Editing a minibinder against a Stenotrophomonas LprI-like protein

The target is a lysozyme inhibitor LprI-like N-terminal domain-containing protein from Stenotrophomonas, or possibly one domain of it: MLNRMLGLATVAVLAFTAGHAGAASGLSTTFDACTGKAQGAIEQAACLSSEAERQDRRLNQAYKQLQGRLDSAGKARLVAAQRSWLQWRESEGALEAALYDSQPVDNLQQARNDAERLRVRADQLEAYLRLVG

The starting binder has 63 residues: MDEIEELLREFSGDSPIYKRFRKLALFYYRVYKKNGGTPEDREQLLRVLRRLREELRREEAAA

This is the structural model for those sequences.
Amino acid sequence: MLNRMLGLATVAVLAFTAGHAGAASGLSTTFDACTGKAQGAIEQAACLSSEAERQDRRLNQAYKQLQGRLDSAGKARLVAAQRSWLQWRESEGALEAALYDSQPVDNLQQARNDAERLRVRADQLEAYLRLVG
Amino acid sequence: MDEIEELLREFSGDSPIYKRFRKLALFYYRVYKKNGGTPEDREQLLRVLRRLREELRREEAAA
Repeated sequence: MLNRMLGLATVAVLAFTAGHAGAASGLSTTFDACTGKAQGAIEQAACLSSEAERQDRRLNQAYKQLQGRLDSAGKARLVAAQRSWLQWRESEGALEAALYDSQPVDNLQQARNDAERLRVRADQLEAYLRLVG
Repeated sequence: MDEIEELLREFSGDSPIYKRFRKLALFYYRVYKKNGGTPEDREQLLRVLRRLREELRREEAAA
């Protein structure tokens, strides 16, 4: 009887430790599970789109929180840095479109590269948010 | 009219929600075309587009 009553607490702890360790080491564990079930390139494309949206939400949440922690001079510097990053992201995508278009390359690789750019930027902004505490 | 074409037209609205979902639908269609448009890829594309349509309808209802 005691073992069965305590099992709910154990299950809850185990469920929480499985899901969120992947941010510093790559794309999410949700993305890994999605691609493990994908039955071809189109479903893999859907997995990548979902992951890019997830990383974009992480990025925007950290950016908004960071703005809320900074004075007006700090906000202006953050806005300028983010504008430059967005311009760089756009230019990098355009470069890749030229490079991959000259070869029989997969649109999936370009989509993956962009999702990873979003992930890296989200990690950076979250690290900055920890500095201002 | 082909079912893929019918589904793609469902993403043709002018609102920001429709424009976002249209970009996704066209990306999946491009992958389908680049892989040669096989019968197996056709089934995948239809599943993905129908799922995307359900998501669009849910977001519309929430707005």

The site includes a target helix carrying the nonpolar A41, I42, A45 and A46 alongside the polar E43, S49 and E53, with A111 and a loop around D106 nearby. The binder meets it with its second and third helices. Every effect on binding here is a computational judgment of a predicted structure, and nothing is measured. Each design is made from the best so far, called the working design.

The first edit is Y to W at position 28, in the binder's second helix. The tyrosine lies against target A45, A46 and S49 and hydrogen-bonds to S49. The design comes out far behind in the prediction, with no reliable bound arrangement. Tryptophan lacks the hydroxyl and may be too broad for this spot.

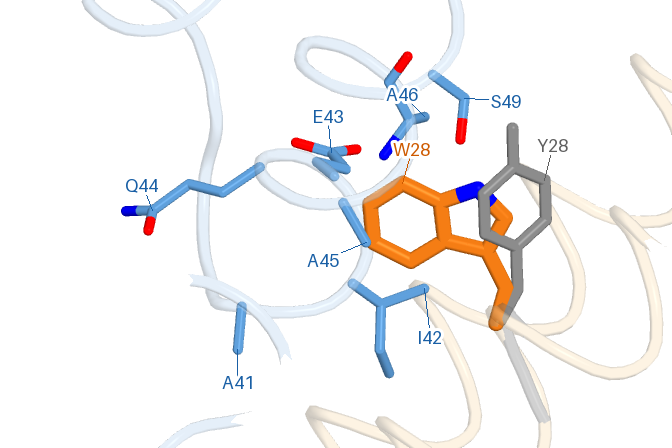
Y to W at position 28, overlaid on the earlier pose near target A45, A46 and S49, with the old side chain gray, the new one orange and target residues blue. Here and below, any dashes link polar atoms that lie close in one sampled model; the discussion ignores those that don't recur across predictions.

Next come Y to R at position 28, D to E at 41 and L to I at 45. The latter two sit in the third helix, where both original residues touch target I42. Predicted binding is greatly reduced, and the binder's placement is uncertain. Losing the tyrosine ring is a plausible cause, though the edits cannot be separated.

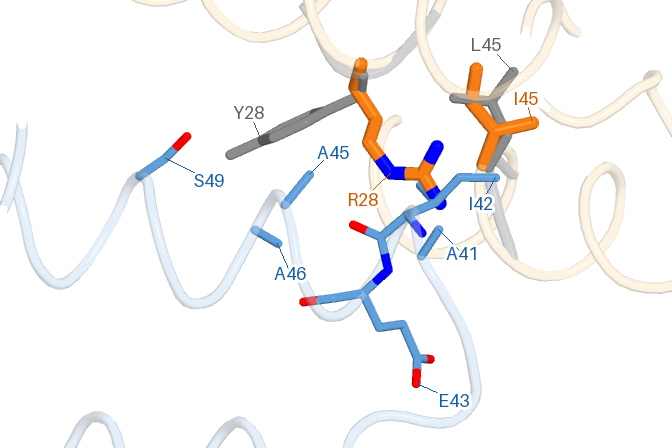
Y to R at 28 and L to I at 45, overlaid on the earlier pose near target I42, A45 and S49.

Another design combines E to R at position 6, F to L at 27 and K to V at 33. Of these, only F27 consistently touches the target, at A45 and A111. It ranks far lower, with no dependable pose. A smaller side chain at 27 or a disturbed binder fold could be responsible.

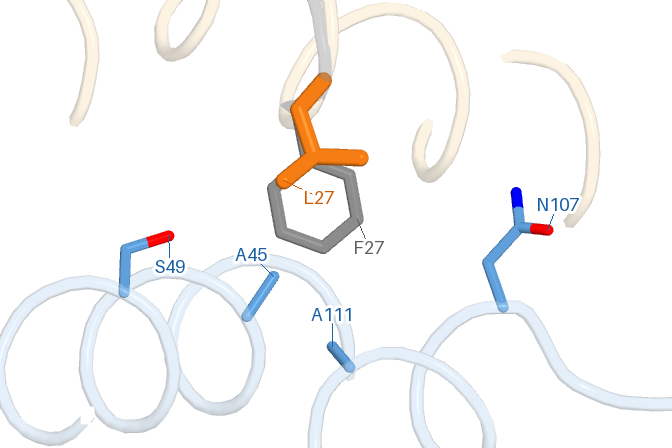
F to L at 27, overlaid on the earlier pose near target A45 and A111.

Q to D at position 44 is paired with R to E at 58. Binder Q44 rests against target G40, I42 and E43 and hydrogen-bonds to the backbone of the last two, while R58 has no steady contact. The pair is predicted to be beneficial and enters the working design. Aspartate keeps those contacts despite the nearby negative charge of target E43, perhaps because it suits the free backbone NH groups at the start of a helix. Binder E58 stays out of contact, but either edit could account for the gain.

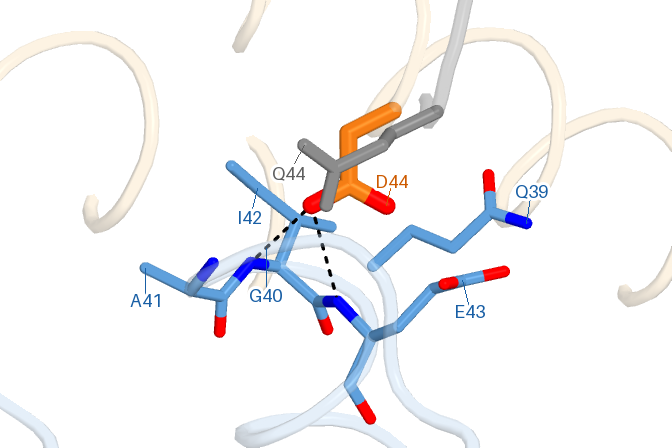
Q to D at 44, with target G40, I42 and E43.

D to Y at position 44 then replaces that aspartate, with its bonds to the backbone of target I42 and E43. Predicted binding is sharply reduced. No trustworthy pose emerges, suggesting that a bulky ring cannot take over this close polar fit.

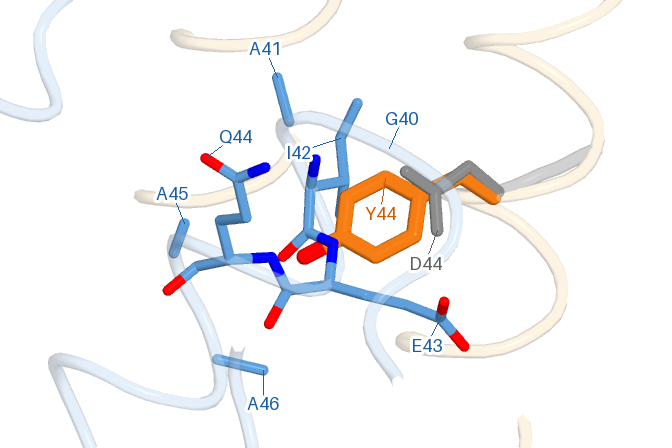
D to Y at 44, overlaid on the earlier pose near target G40, I42 and E43.

The next design has L to R at position 26, F to L at 27 and D to Q at 44. Binder L26 has no steady contact, F27 meets target A45 and A111, and D44 holds the target backbone. It ranks higher and becomes the working design. Binder R26 stays out of contact, L27 only grazes target S49, and Q44 keeps the backbone bonds. Binder Y28 and D41 lose some packing, but K34 now reaches target V105 and N35 bonds to the backbone of target D106. Engaging this loop may explain the gain, which belongs to no single edit. Leucine at 27 is evidently tolerable in this company.

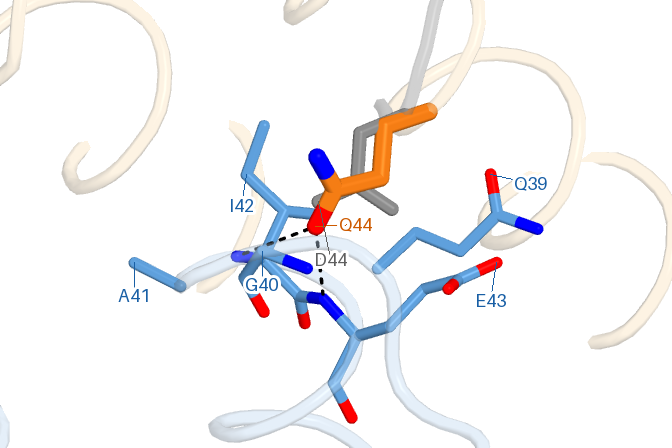
D to Q at 44, with target G40, I42 and E43.

Q to R at position 44, R to K at 47 and R to E at 51 all fall in the third helix. Binder Q44 makes its backbone bonds, R47 hydrogen-bonds to target Q39 and forms a salt bridge with E43, and R51 has no lasting partner. The combination is predicted to be strongly deleterious, leaving the pose unresolved. Arginine may be too long and too positive for the backbone NH groups, although the other edits could contribute.

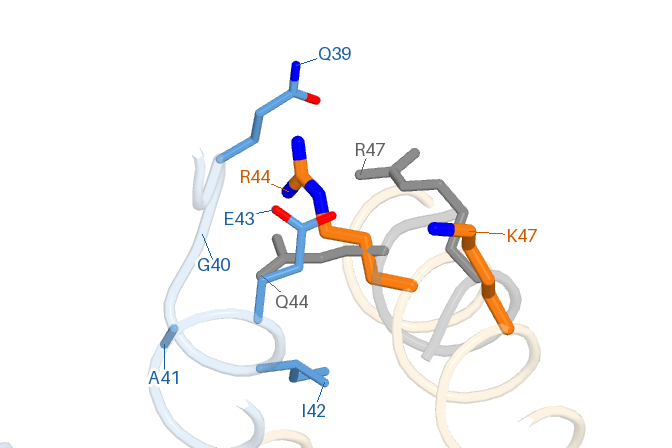
Q to R at 44 and R to K at 47, with target Q39, I42 and E43.

V to Y at position 31 comes with L to V at 45. Binder V31 nestles among target A41, I42, D106 and L108, and L45 touches I42. This design ranks far lower and cannot be placed reliably. Tyrosine may overcrowd the space between the target's helix and loop.

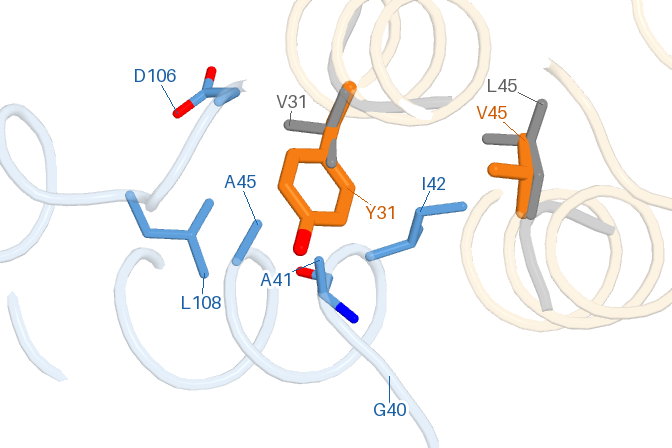
V to Y at 31 and L to V at 45, overlaid on the earlier pose near target A41, I42, D106 and L108.

N to P at position 35 changes the residue that bonds to the backbone of target D106. The result falls far behind in the prediction, without a convincing pose. Proline cannot donate a hydrogen bond and tends to disrupt helices, and either property could matter.

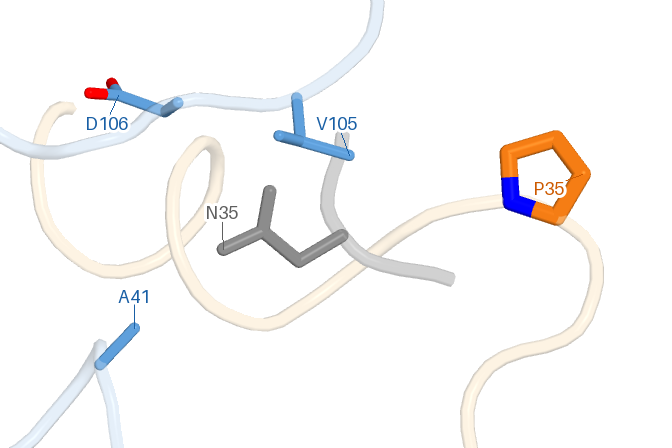
N to P at 35, overlaid on the earlier pose near target V105 and D106.

L to V at position 45 now appears alone, at a contact with target I42. Predicted binding is reduced. Valine still touches I42, perhaps less snugly, while binder Q44 gains a hydrogen bond to the backbone of target Q39 and binder R47 loses its bond to that residue. The milder loss suggests that tyrosine at 31 added to the damage in the earlier pair.

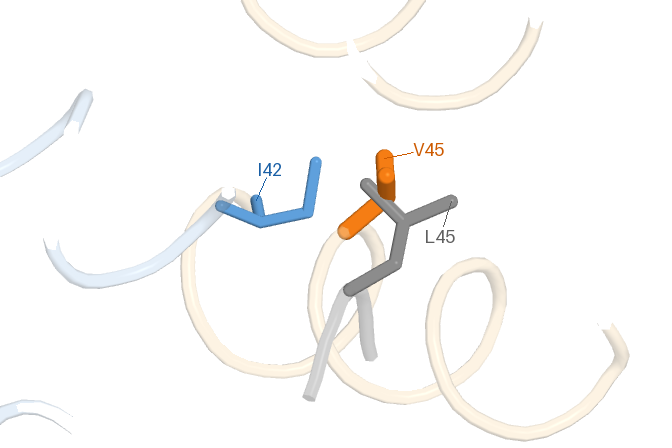
L to V at 45, with target I42.

Y to V at position 32 and V to W at 48 alter other neighbors of target I42, with V48 also touching target E43. The design ranks much lower. Its pose is uncertain, but removing bulk on one side of I42 while adding it on another probably spoils the fit.

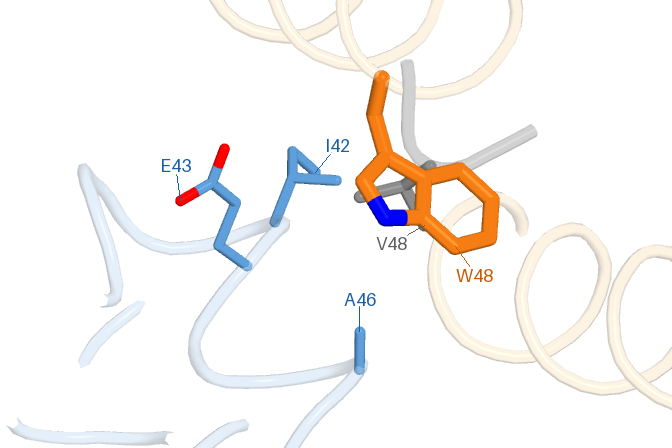
V to W at 48, with target I42, E43 and A46.

K to Y at position 34 replaces a lysine that bonds to the backbone of target D101 and Q103 and lies along P104 and V105. The edit is predicted to be strongly deleterious. Tyrosine touches target Q103 and P104 without those bonds, and binder N35 loses its bond to target D106. Lysine's flexible, charged tip is probably better at gathering the loop's carbonyl oxygens.

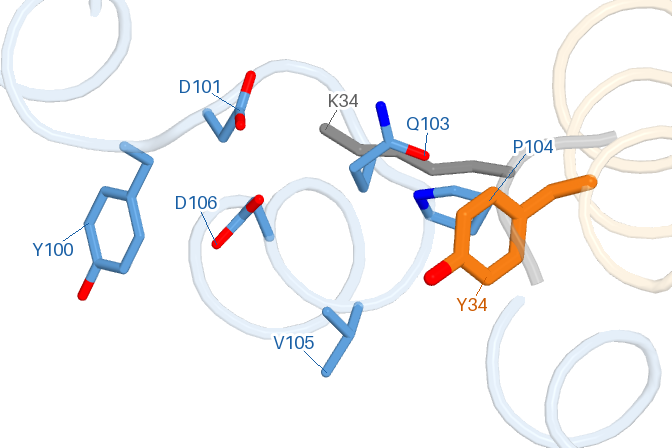
K to Y at 34, with target D101, Q103, P104 and V105.

The following design joins Y to W at position 32 with K to Y at 34, changing the contacts with target I42 and the loop together. It comes out far behind in the prediction, with no settled pose. Since the edit at 34 is costly alone, this says little about tryptophan at 32.

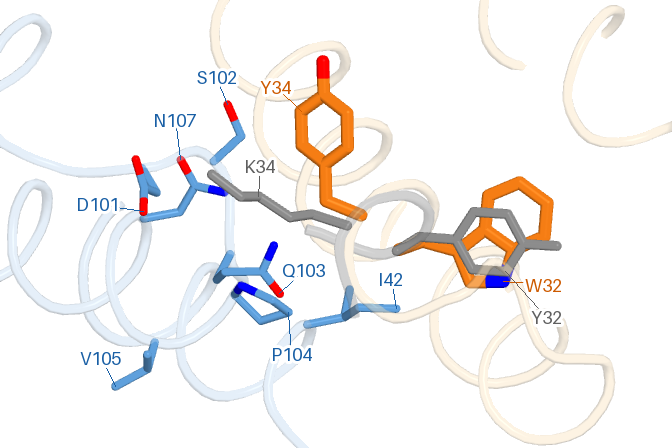
K to Y at 34 and Y to W at 32, with target I42, Q103 and P104.

L to H at position 24 changes a second-helix residue that only brushes target S49. Predicted binding is improved, and the edit joins the working design. Histidine fits against target S49 and E53 and hydrogen-bonds to both, so its polar ring likely suits this patch better than leucine. Binder L27 also settles against target A45 and A111, although binder K23 nears the like-charged target R89 and binder R47 loses its bond to target Q39.

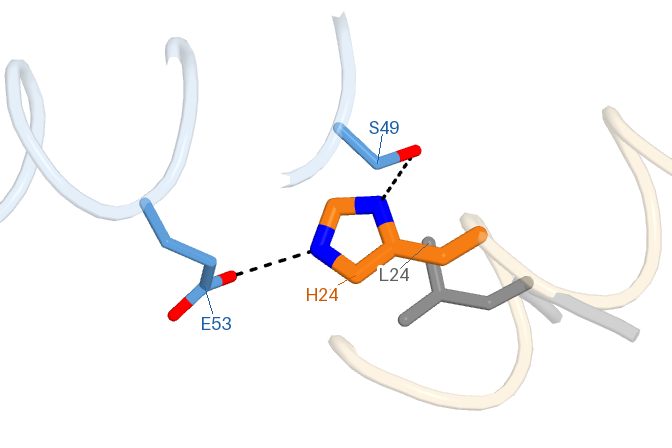
L to H at 24, with target S49 and E53.

R to E at position 30 is combined with V to F at 31. Binder R30 forms a salt bridge with target D106, and V31 touches target A41, I42 and D106. The design ranks far lower. Binder E30 finds no steady partner, F31 meets target I42, A45, N107 and L108, and the binder shifts, losing the packing of L27. Charge repulsion and crowding are both plausible causes.

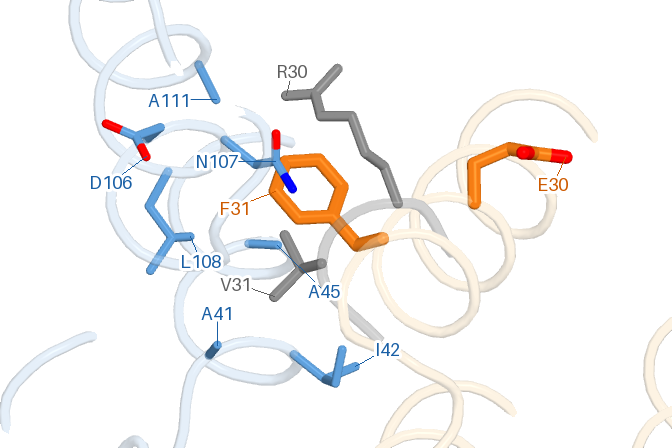
V to F at 31 and R to E at 30, with target I42, A45, D106 and L108.

R to M at position 20 and R to N at 30 replace arginines that pair with target E53 and D106, respectively. Predicted binding is greatly reduced. Methionine still touches target E53 and asparagine skims N107, but both salt bridges vanish, and binder K34 trades bonds to the backbone of target Y100 and D101 for a bond to S102. The lost charge pairing probably matters, though neither arginine is tested alone.

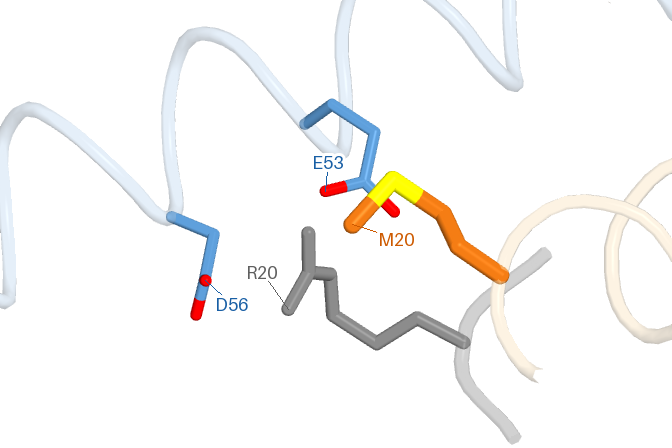
R to M at 20, with target E53 and D56.

K to R at position 23 changes a lysine that pairs with target D114 and sits near target R89. The edit is predicted to be neutral and is not kept. Arginine retains both neighbors and adds a salt bridge to target E90, while binder R20 gains one to target D56. Such bridges may add little when water competes for the charges.

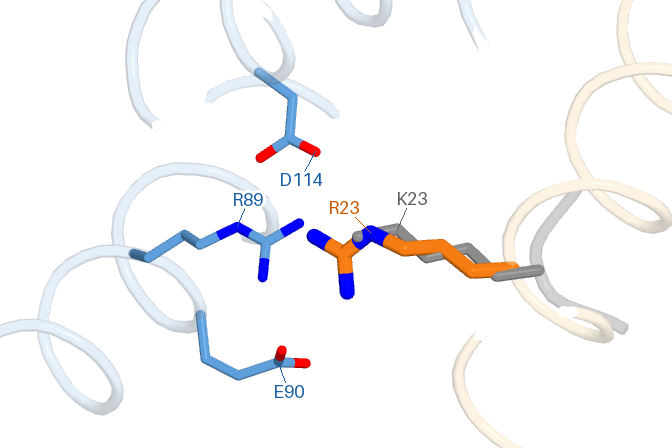
K to R at 23, with target R89, E90 and D114.

L to I at position 45 revisits the contact with target I42. Predicted binding is essentially unchanged, and the working design keeps leucine. Isoleucine makes the same contact. It is branched like valine but as large as leucine, so size seems to matter more than branching here.

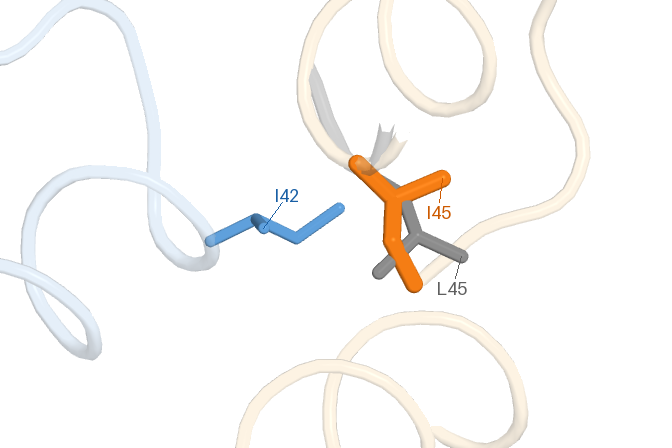
L to I at 45, with target I42.

Another design brings together K to R at position 23, L to F at 27 and E to K at 55. Binder K23 pairs with target D114, L27 touches target A45 and A111, and E55 has no steady contact. It ranks about level and is not carried forward. Binder R23 merely grazes target E53, F27 adds target N107, and K55 bonds to target S50. These new contacts may be offset by losses, including binder Y28's bond to target S49 and binder R30's bridge to target D106.

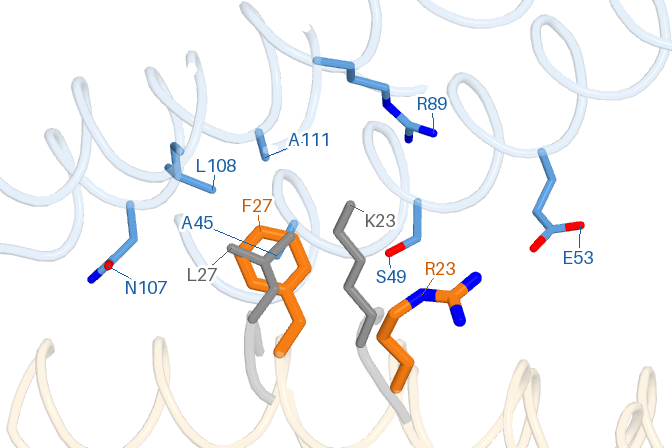
L to F at 27 and K to R at 23, with target A45, E53, N107 and A111.

The best design overall is the one that introduces histidine at 24, and it comes out far ahead of the start in the prediction. Its net edits are L to H at position 24, L to R at 26, F to L at 27 and R to E at 58: MDEIEELLREFSGDSPIYKRFRKHARLYYRVYKKNGGTPEDREQLLRVLRRLREELREEEAAA

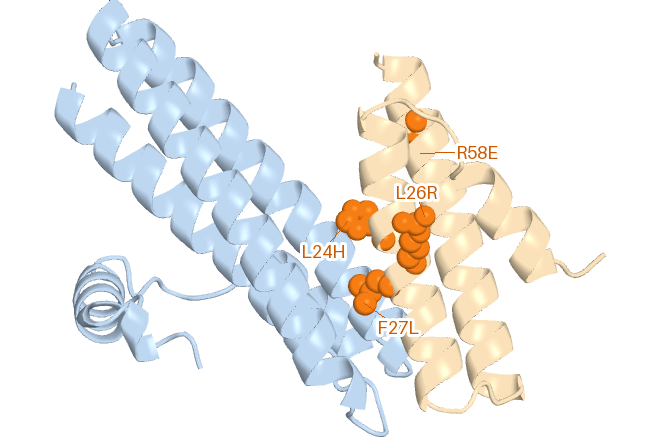
The whole final complex, with the target pale blue, the binder pale orange and side chains that differ from the start as orange spheres.

The predictions favor a closely fitted, largely nonpolar surface around target I42 and the neighboring alanines, supplied by binder L27, Y28, V31, Y32, V48 and leucine or isoleucine at 45. Around it, they favor hydrogen-bonding side chains: glutamine or aspartate at binder position 44 for the start of the target helix, K34 and N35 for the backbone of the target loop, and H24 for target S49 and E53. That histidine is the only gain traced to a single edit. Positive residues at binder positions 20, 30 and 47 complement target E53, D106 and E43, although the evidence comes from combined edits, and extra salt bridges need not help. The predictions disfavor designs with larger rings at binder positions 28, 31 or 48, tyrosine at 34 or 44, proline at 35, valine at 45, or no positive charge at 30.